Researcher: The target is a SixA phosphatase family protein from Maricaulaceae: MPHIILMRHAKAVDRLESDDDFDRALNERGQRQAREAGEIMRAAGITFDVALVSPALRTQQTWKAVNEVLGQDVEVQGGMSLYHASPDMLRRALDDALQTHTSLILIGHNPGIGALIHSLCGDVGQLQGLPPGWPTSAFMGFKLEGTNLSQIIARTLHHNPKAQN

The starting design is a 72-residue minibinder: MIEILREELPPDLFERIAARLERMKAFKRAHPDEEPPSFKDVVTPAENERTKDILDDTLGYLIWLIRRGELN

The two are predicted to dock like this:
């Protein structure tokens, strides 16, 4: 069965401390968040055949830290269309990748990533435990019975770093 | 994307942010080869802390578009 992970990038330096959003880097907390997310994915036995990663520095660094934990040889794809993509643009990118890949991660930005996750959870009637805002480094997994997001049958693994009190 | 800021922010903060974005757009049109004024004086540290989840992605992107001359 195809499986996708949708993830918001980890914590970056404050927007007010940077002159260029595209080049905002993960801070130290963000590096730890990304590694923790990777550990949860590894413990669950999750593997990927492609990573769709926004070209922003913080999303690229999030993938790097996650995959340092996973130790996987994963094709990385993604261009400027993923940089602050709308939910509809994210759906298109995921549907396109699902034509040739069966296990993928997308690392993107709010509000698009959070809105898409909420919509997909709603489509399968599984809204329980969703945070009101989608936190940095949080991810949601979905399993599909086909090659399009309309064929999602359930959510799977949910990581919310703020729920780990 | 501007409407997300209107919906998620207190109205007085939204109006200050929107006004600065308009001045930055006008500056970029008049001075296409220069950097617009900084955004750092528009919000207090307390306002930033309460709203940074919203401001972190959305406002940063709008400023980035203005600096490229790609927001009207």
């Amino acid at each position: 069965m195809p499986h996708i992970i949708l993830m918001r990038h980890a914590k970056a330096v404050d927007r007010l401390e940077s002159d260029d959003d595209f080049d905002r880097a993960l801070n130290e907390r963000g590096q730890r968040q990304a590694r923790e997310a990777g550990e949860i994915m590894r413990a669950a036995g999750i593997t990927f055949d492609v990573a769709l990663v926004s070209p922003a520095l913080r999303t690229q660094q999030t993938w790097k830290a996650v995959n340092e934990v996973l130790g996987q040889d994963v094709e990385v794809q993604g261009g400027m269309s993923l940089y602050h993509a709308s939910p509809d643009m994210l759906r298109r990118a995921l549907d396109d990748a699902l034509q040739t890949h069966t296990s993928l991660i997308l690392i993107g930005h709010n509000p698009g990533i959070g809105a898409l996750i909420h919509s997909l959870c709603g489509d399968v009637g599984q809204l329980q435990g969703l945070p009101p805002g989608w936190p940095t480094s949080a991810f949601m997994g979905f399993k599909l019975e086909g090659t399009n997001l309309s064929q999602i049958i359930a959510r799977t693994l949910h990581h919310n770093p703020k729920a780990q009190n | 994307m501007i409407e997300i800021l209107r919906e998620e922010l207190p109205p007085d903060l939204f109006e200050r942010i929107a006004a600065r974005l308009e001045r930055m757009k006008a500056f970029k049109r008049a001075h296409p080869d220069e950097e617009p004024p900084s955004f750092k004086d528009v919000v207090t540290p307390a306002e930033n802390e309460r709203t940074k989840d919203i401001l972190d992605d959305t406002l940063g992107y709008l400023i980035w578009l203005i600096r490229r001359g790609e927001l009207n």

What is the site like?

Modeller: Mostly loops. The target offers basic Arg8, Lys11, Arg15, Arg24 and Arg58, several histidines, an acidic stretch from Asp19 to Asp21, and hydrophobic surfaces at Leu16, Met80, Tyr83 and Pro111. All structures and binding effects here, however plausible, are computed and not measured.

Researcher: The first mutant puts isoleucine in place of binder Thr51 and serine in place of Ile54. The start has no reliable pose to give their contacts. Is binding worse or better?

Modeller: Far better, by prediction, and this becomes the parent sequence. Ile51, in a loop, rests against target Arg15. Ser54, in helix 4, touches target Gly133 and hydrogen-bonds through its backbone to Asn110. A smaller residue may let the helix settle closer, but either edit could be responsible.

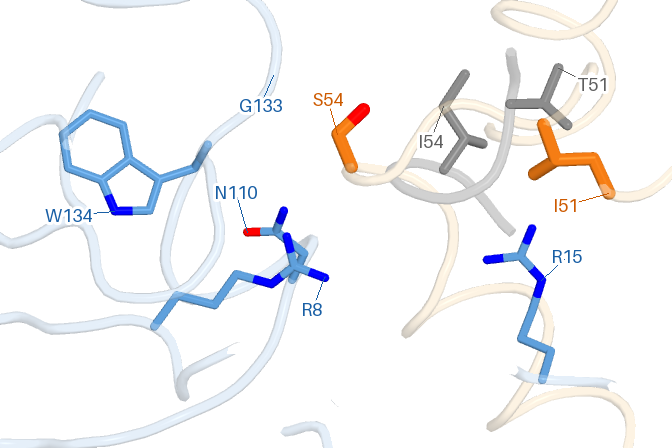
Serine in place of Ile54 and isoleucine in place of Thr51, old binder overlaid on the new pose, with old side chains gray, new ones orange, and target residues including Arg15, Asn110 and Gly133 blue. Only one of the repeated predictions is pictured each time, with dashes for its possible hydrogen bonds; some don't hold up in repeat predictions, and the text doesn't count them.

Researcher: Predict the consequence of glutamate in place of Phe39 and tryptophan in place of Asp56. Loop residue Phe39 lies against target Arg15 and Leu16; Asp56, in helix 4, salt-bridges target Arg15 and Arg24.

Modeller: Probably much weaker engagement, with no dependable pose. Losing hydrophobic packing, charge pairing or both could explain it.

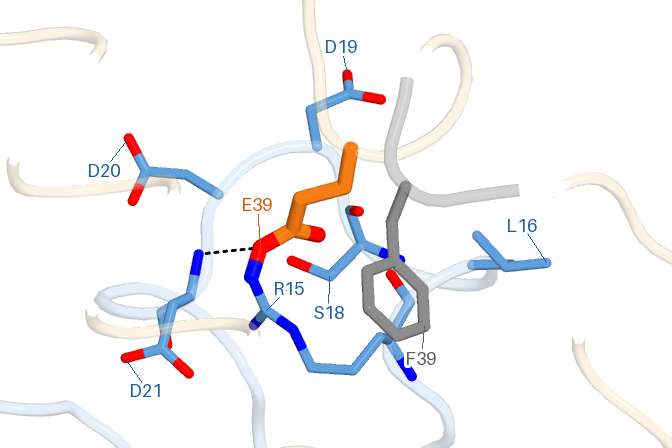
Glutamate in place of Phe39, near target Arg15 and Leu16.

Researcher: Take leucine in place of Ile66, in helix 4, and glutamine in place of terminal Asn72. Neither original steadily touches the target. Better, worse or tie?

Modeller: Predicted better, so both join the parent sequence. Neither new residue makes steady contact. Elsewhere, binder Arg67 gains packing against target Asp19, while binder Trp64 loses a hydrogen bond to target Asp20. These contacts don't clearly explain the gain.

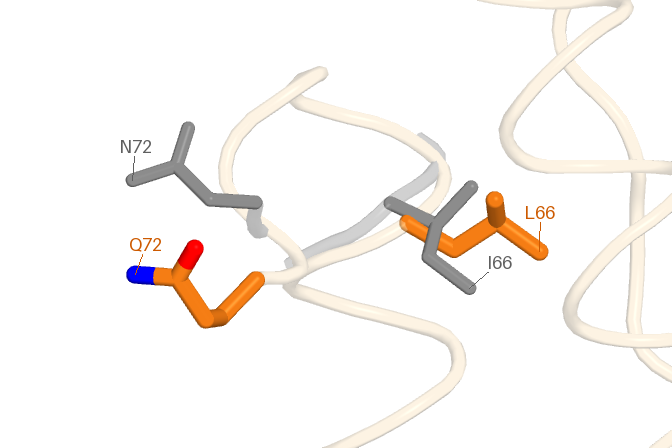
Leucine in place of Ile66 and glutamine in place of Asn72, with no target residue close enough to draw.

Researcher: Would glutamate in place of Ser54 and leucine in place of Asp57 be a step backward? Ser54 meets target Asn110 and Gly133. Asp57, also in helix 4, salt-bridges target Arg8 and Arg58 and hydrogen-bonds to His9 and the Asn110 backbone.

Modeller: Yes, predicted binding worsens greatly, and no clear pose emerges. Leucine cannot supply those polar bonds, and glutamate may crowd the target's loops.

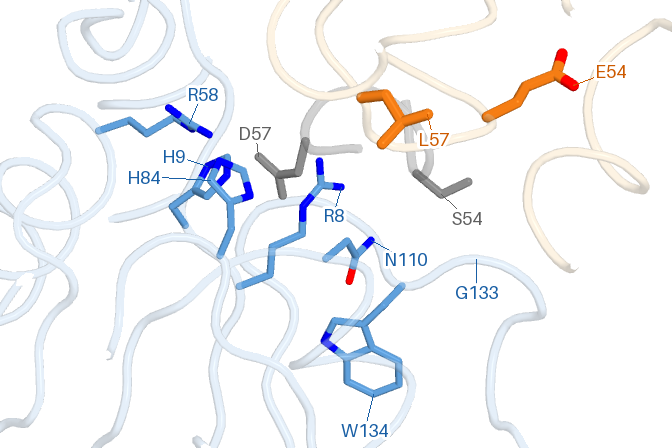
Leucine in place of Asp57 and glutamate in place of Ser54, overlaid on the parent pose near target Arg8, Arg58 and Asn110.

Researcher: Is binding worse or better with tyrosine in place of both Asp56 and Gly60? Asp56 touches target Arg15 and pairs with Arg24; Gly60, a helical turn along, grazes target Arg15 and Asp21.

Modeller: Far worse in the model, with no settled placement. A salt bridge goes, and two rings may not fit.

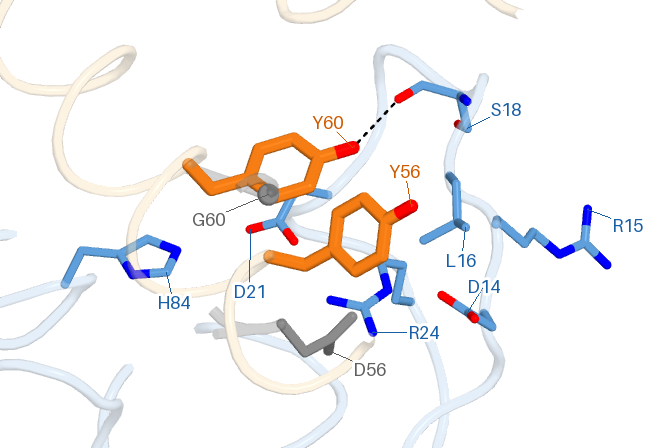
Tyrosine in place of Asp56 and Gly60, near target Arg15, Asp21 and Arg24.

Researcher: What do you predict for glutamate in place of Ser54, beside target Gly133, and serine in place of Thr58, which brushes target Asn110 and Pro111?

Modeller: Probably much weaker engagement, without a convincing pose. Glutamate's added size and charge make it the likelier cause, though it isn't isolated.

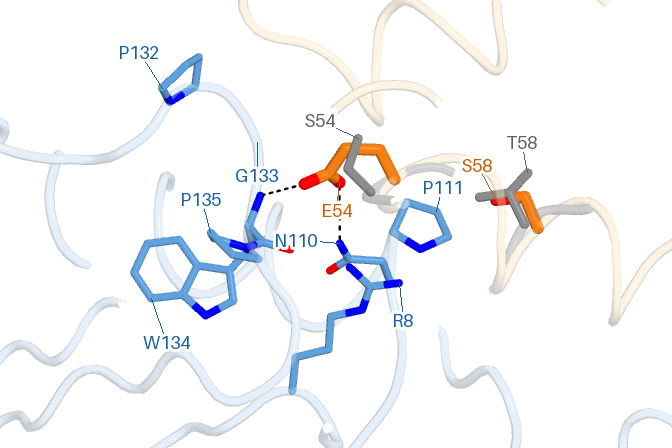
Glutamate in place of Ser54 and serine in place of Thr58, near target Asn110, Pro111 and Gly133.

Researcher: Consider histidine in place of Asn48 and valine in place of Asp57. Asn48, in helix 3, hydrogen-bonds to target Asp14 and touches Leu16; Asp57 pairs with target Arg8 and Arg58. Better, worse or tie?

Modeller: Predicted far worse, with the pose unresolved. Valine plausibly leaves those arginines without a countercharge; histidine may contribute.

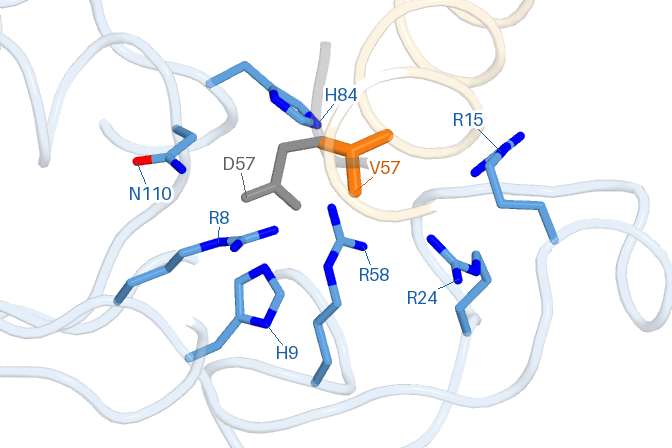
Valine in place of Asp57, overlaid on the parent pose near target Arg8, His9 and Arg58.

Researcher: Would alanine in place of Asp57 and threonine in place of Tyr61 be a step backward? Asp57 occupies that basic pocket, and Tyr61, also in helix 4, leans on target Tyr83 and His84.

Modeller: Yes, computed binding drops sharply, leaving no trustworthy pose. The shorter side chains probably forfeit both charge pairing and aromatic packing.

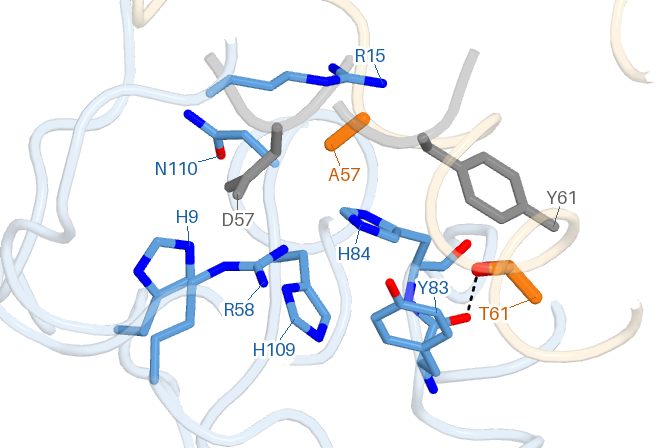
Alanine in place of Asp57 and threonine in place of Tyr61, near target Arg58, Tyr83 and His84.

Researcher: Is binding worse or better with tryptophan in place of Asp56, target Arg24's partner, and methionine in place of Trp64? From helix 4, Trp64 covers target Asp21, Met80 and Tyr83.

Modeller: Far worse, as modelled, and the binder cannot be placed reliably. Methionine lacks the broad ring, but replacing the acid at 56 might suffice.

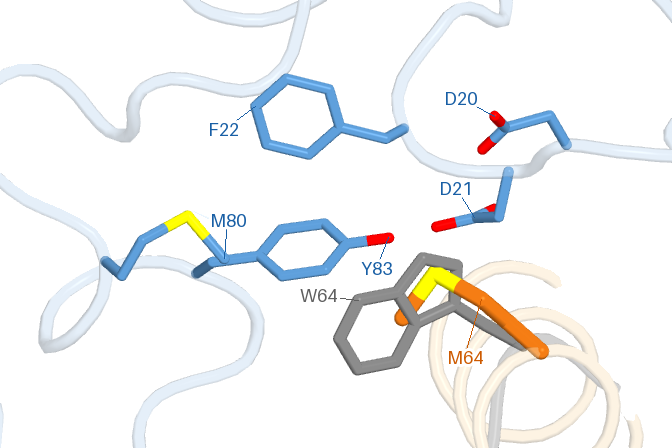
Methionine in place of Trp64, near target Asp21, Met80 and Tyr83.

Researcher: Predict the effect of glutamate in place of Ser54, by target Asn110, and tyrosine in place of Trp64, on that same Met80 patch.

Modeller: Probably much weaker engagement, with no definite pose. Every mutant with Glu54 has fared this way, so tyrosine's own effect is unclear.

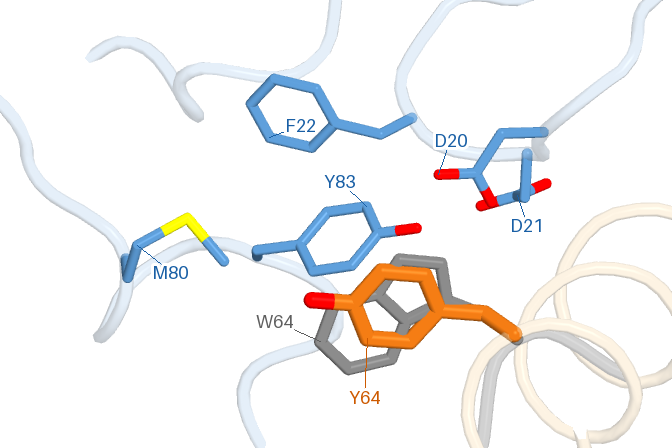
Tyrosine in place of Trp64, near target Asp21, Met80 and Tyr83.

Researcher: Take methionine in place of Asp53 and aspartate in place of Arg67, both in helix 4. Asp53 salt-bridges target Arg8 and Lys11; Arg67 hydrogen-bonds to target Asp19's backbone. Better, worse or tie?

Modeller: Predicted far worse, with no credible pose. Charge matching likely suffers: one acid leaves basic partners, while another arrives beside the target's acidic stretch.

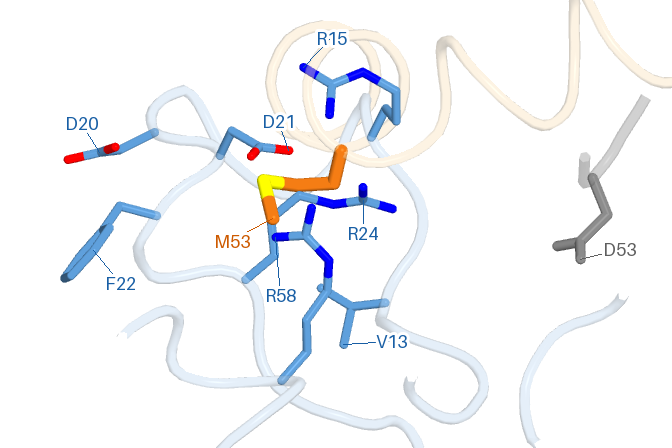
Methionine in place of Asp53, overlaid on the parent pose, with target Arg15, Arg24 and Arg58.

Researcher: Would phenylalanine in place of Val42 and serine in place of Asn48 set the binder back? Loop residue Val42 has no steady partner; Asn48 meets target Asp14 and Leu16.

Modeller: Yes, expected binding worsens greatly. Ser48 still touches target Leu16 but hydrogen-bonds to Arg15 instead of Asp14. Phe42 finds no steady partner, and binder Lys40 gains contact with Leu16. The lost Asp14 bond may matter, or phenylalanine may disturb the loop; the contacts don't settle it.

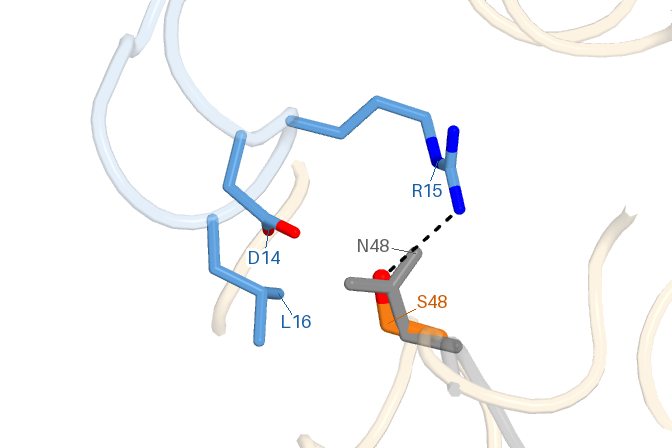
Serine in place of Asn48, near target Asp14, Arg15 and Leu16.

Researcher: Is binding worse or better with tyrosine in place of Ser54, against target Gly133, and threonine in place of Asp57, in the basic pocket?

Modeller: Far worse by prediction, with placement uncertain. Tyrosine may be too bulky, and threonine, though polar, lacks the charge.

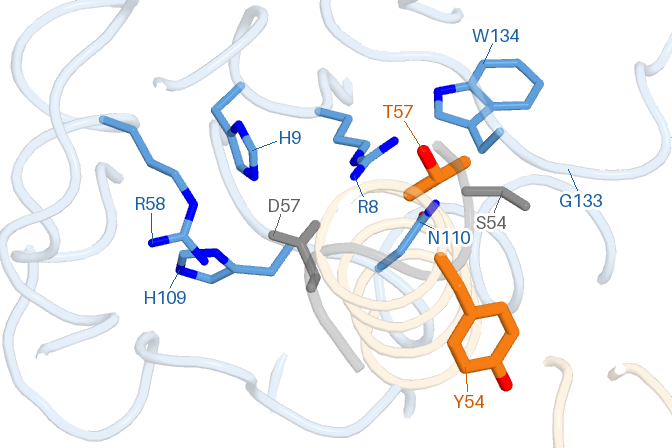
Threonine in place of Asp57 and tyrosine in place of Ser54, overlaid on the parent pose near target Arg8, Arg58 and Gly133.

Researcher: Predict the consequence of aspartate in place of Phe39, which touches target Arg15 and Leu16, and serine in place of Asp57, the partner of target Arg8 and Arg58.

Modeller: Probably much weaker engagement, without a reliable pose. Aspartate should suit Leu16 poorly, and serine cannot form salt bridges.

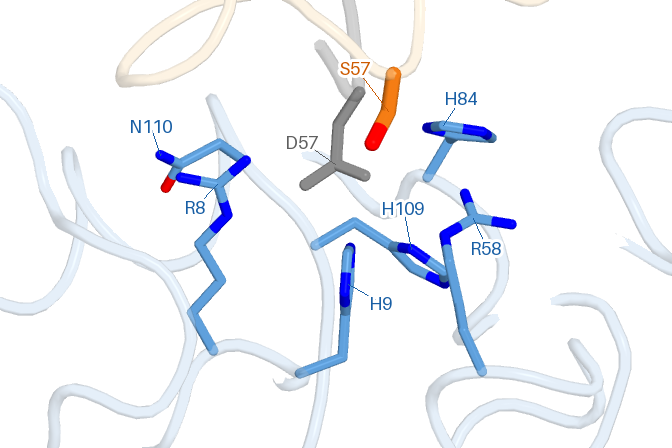
Serine in place of Asp57, near target Arg8, His9 and Arg58.

Researcher: Consider leucine in place of Asn48, which bonds to target Asp14, and aspartate in place of Ile63, a helix 4 residue without steady target contact. Better, worse or tie?

Modeller: Predicted far worse. The pose shifts, Leu48 has no steady partner, and Asp63 salt-bridges target Arg15. Binder Glu7 and Glu8 reach target Pro111, but binder Ile4 loses that contact and Phe39 leaves target Arg15 and Leu16. The new contacts apparently fail to compensate.

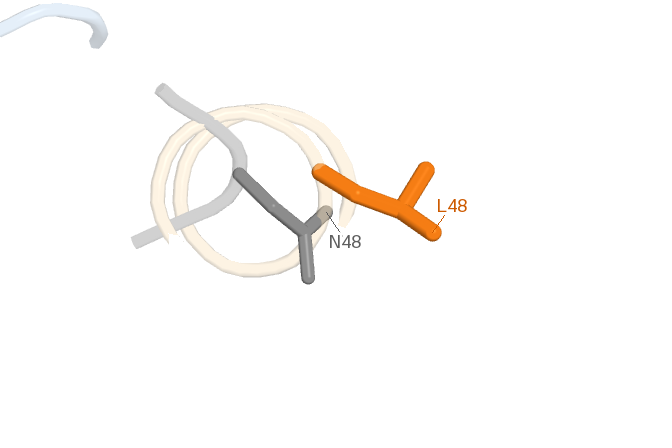
Leucine in place of Asn48, old binder overlaid on the new pose, with no target residue close enough to draw.

Researcher: Would proline in place of Glu15 and leucine in place of Asn48 be a step backward? Binder Glu15, in helix 2, makes no steady contact; Asn48 meets target Asp14 and Leu16.

Modeller: Yes, modelled binding falls steeply, and no firm pose remains. Proline may break the helix, and leucine's side chain cannot hydrogen-bond.

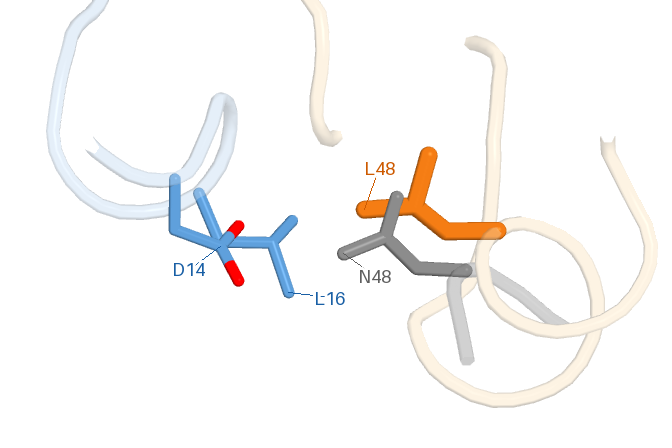
Leucine in place of Asn48, near target Asp14 and Leu16.

Researcher: Is binding worse or better with glutamine in place of Asp56, which pairs with target Arg24, and histidine in place of Gly60, which skims target Arg15 and Asp21?

Modeller: Predicted worse. Gln56 hydrogen-bonds to target Arg15, and His60 to target Asp21 and the backbones of Arg15 and Ser18. But the pose shifts, costing binder Asn48 its bond to target Asp14, and binder Asp53 its backbone bond to target Arg8. Those losses, with the Arg24 salt bridge, probably outweigh the gains.

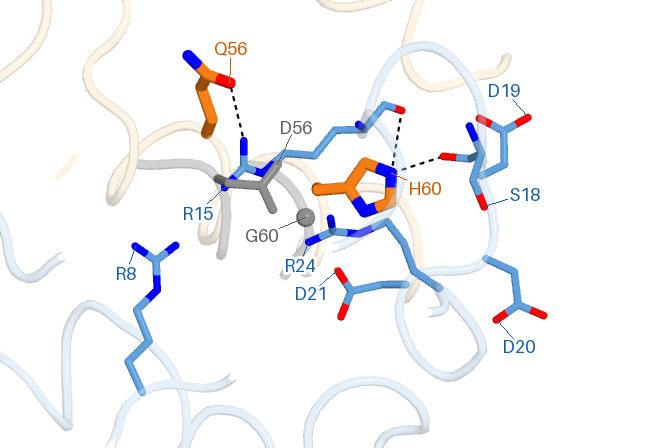
Histidine in place of Gly60 and glutamine in place of Asp56, near target Arg15, Ser18, Asp21 and Arg24.

Researcher: Which design is best overall?

Modeller: The one carrying Ile51, Ser54, Leu66 and Gln72, predicted to be far better than the start, with a confidently modelled interface: MIEILREELPPDLFERIAARLERMKAFKRAHPDEEPPSFKDVVTPAENERIKDSLDDTLGYLIWLLRRGELQ

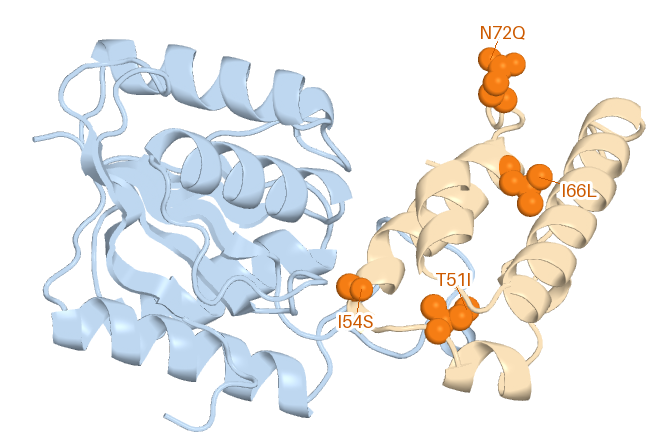
The whole final complex, target pale blue and binder pale orange, with side chains that differ from the start as orange spheres.

Researcher: What does this target want from a binder?

Modeller: The predictions favor acids along helix 4: Asp57 for target Arg8, Arg58 and His9, Asp53 for target Arg8 and Lys11, and Asp56 for target Arg24. They favor small residues at binder positions 54 and 60, aromatic Tyr61 and Trp64 around target Tyr83, and Arg67 beside target Asp19. Outside that helix, hydrophobic Phe39 covers target Leu16, and Asn48's amide bonds to target Asp14.

Edits came in pairs, so each preference is an inference. Still, the predictions argue against neutralizing those acids, enlarging the small residues, stripping the aromatic rings, or adding contacts at the cost of the existing pose.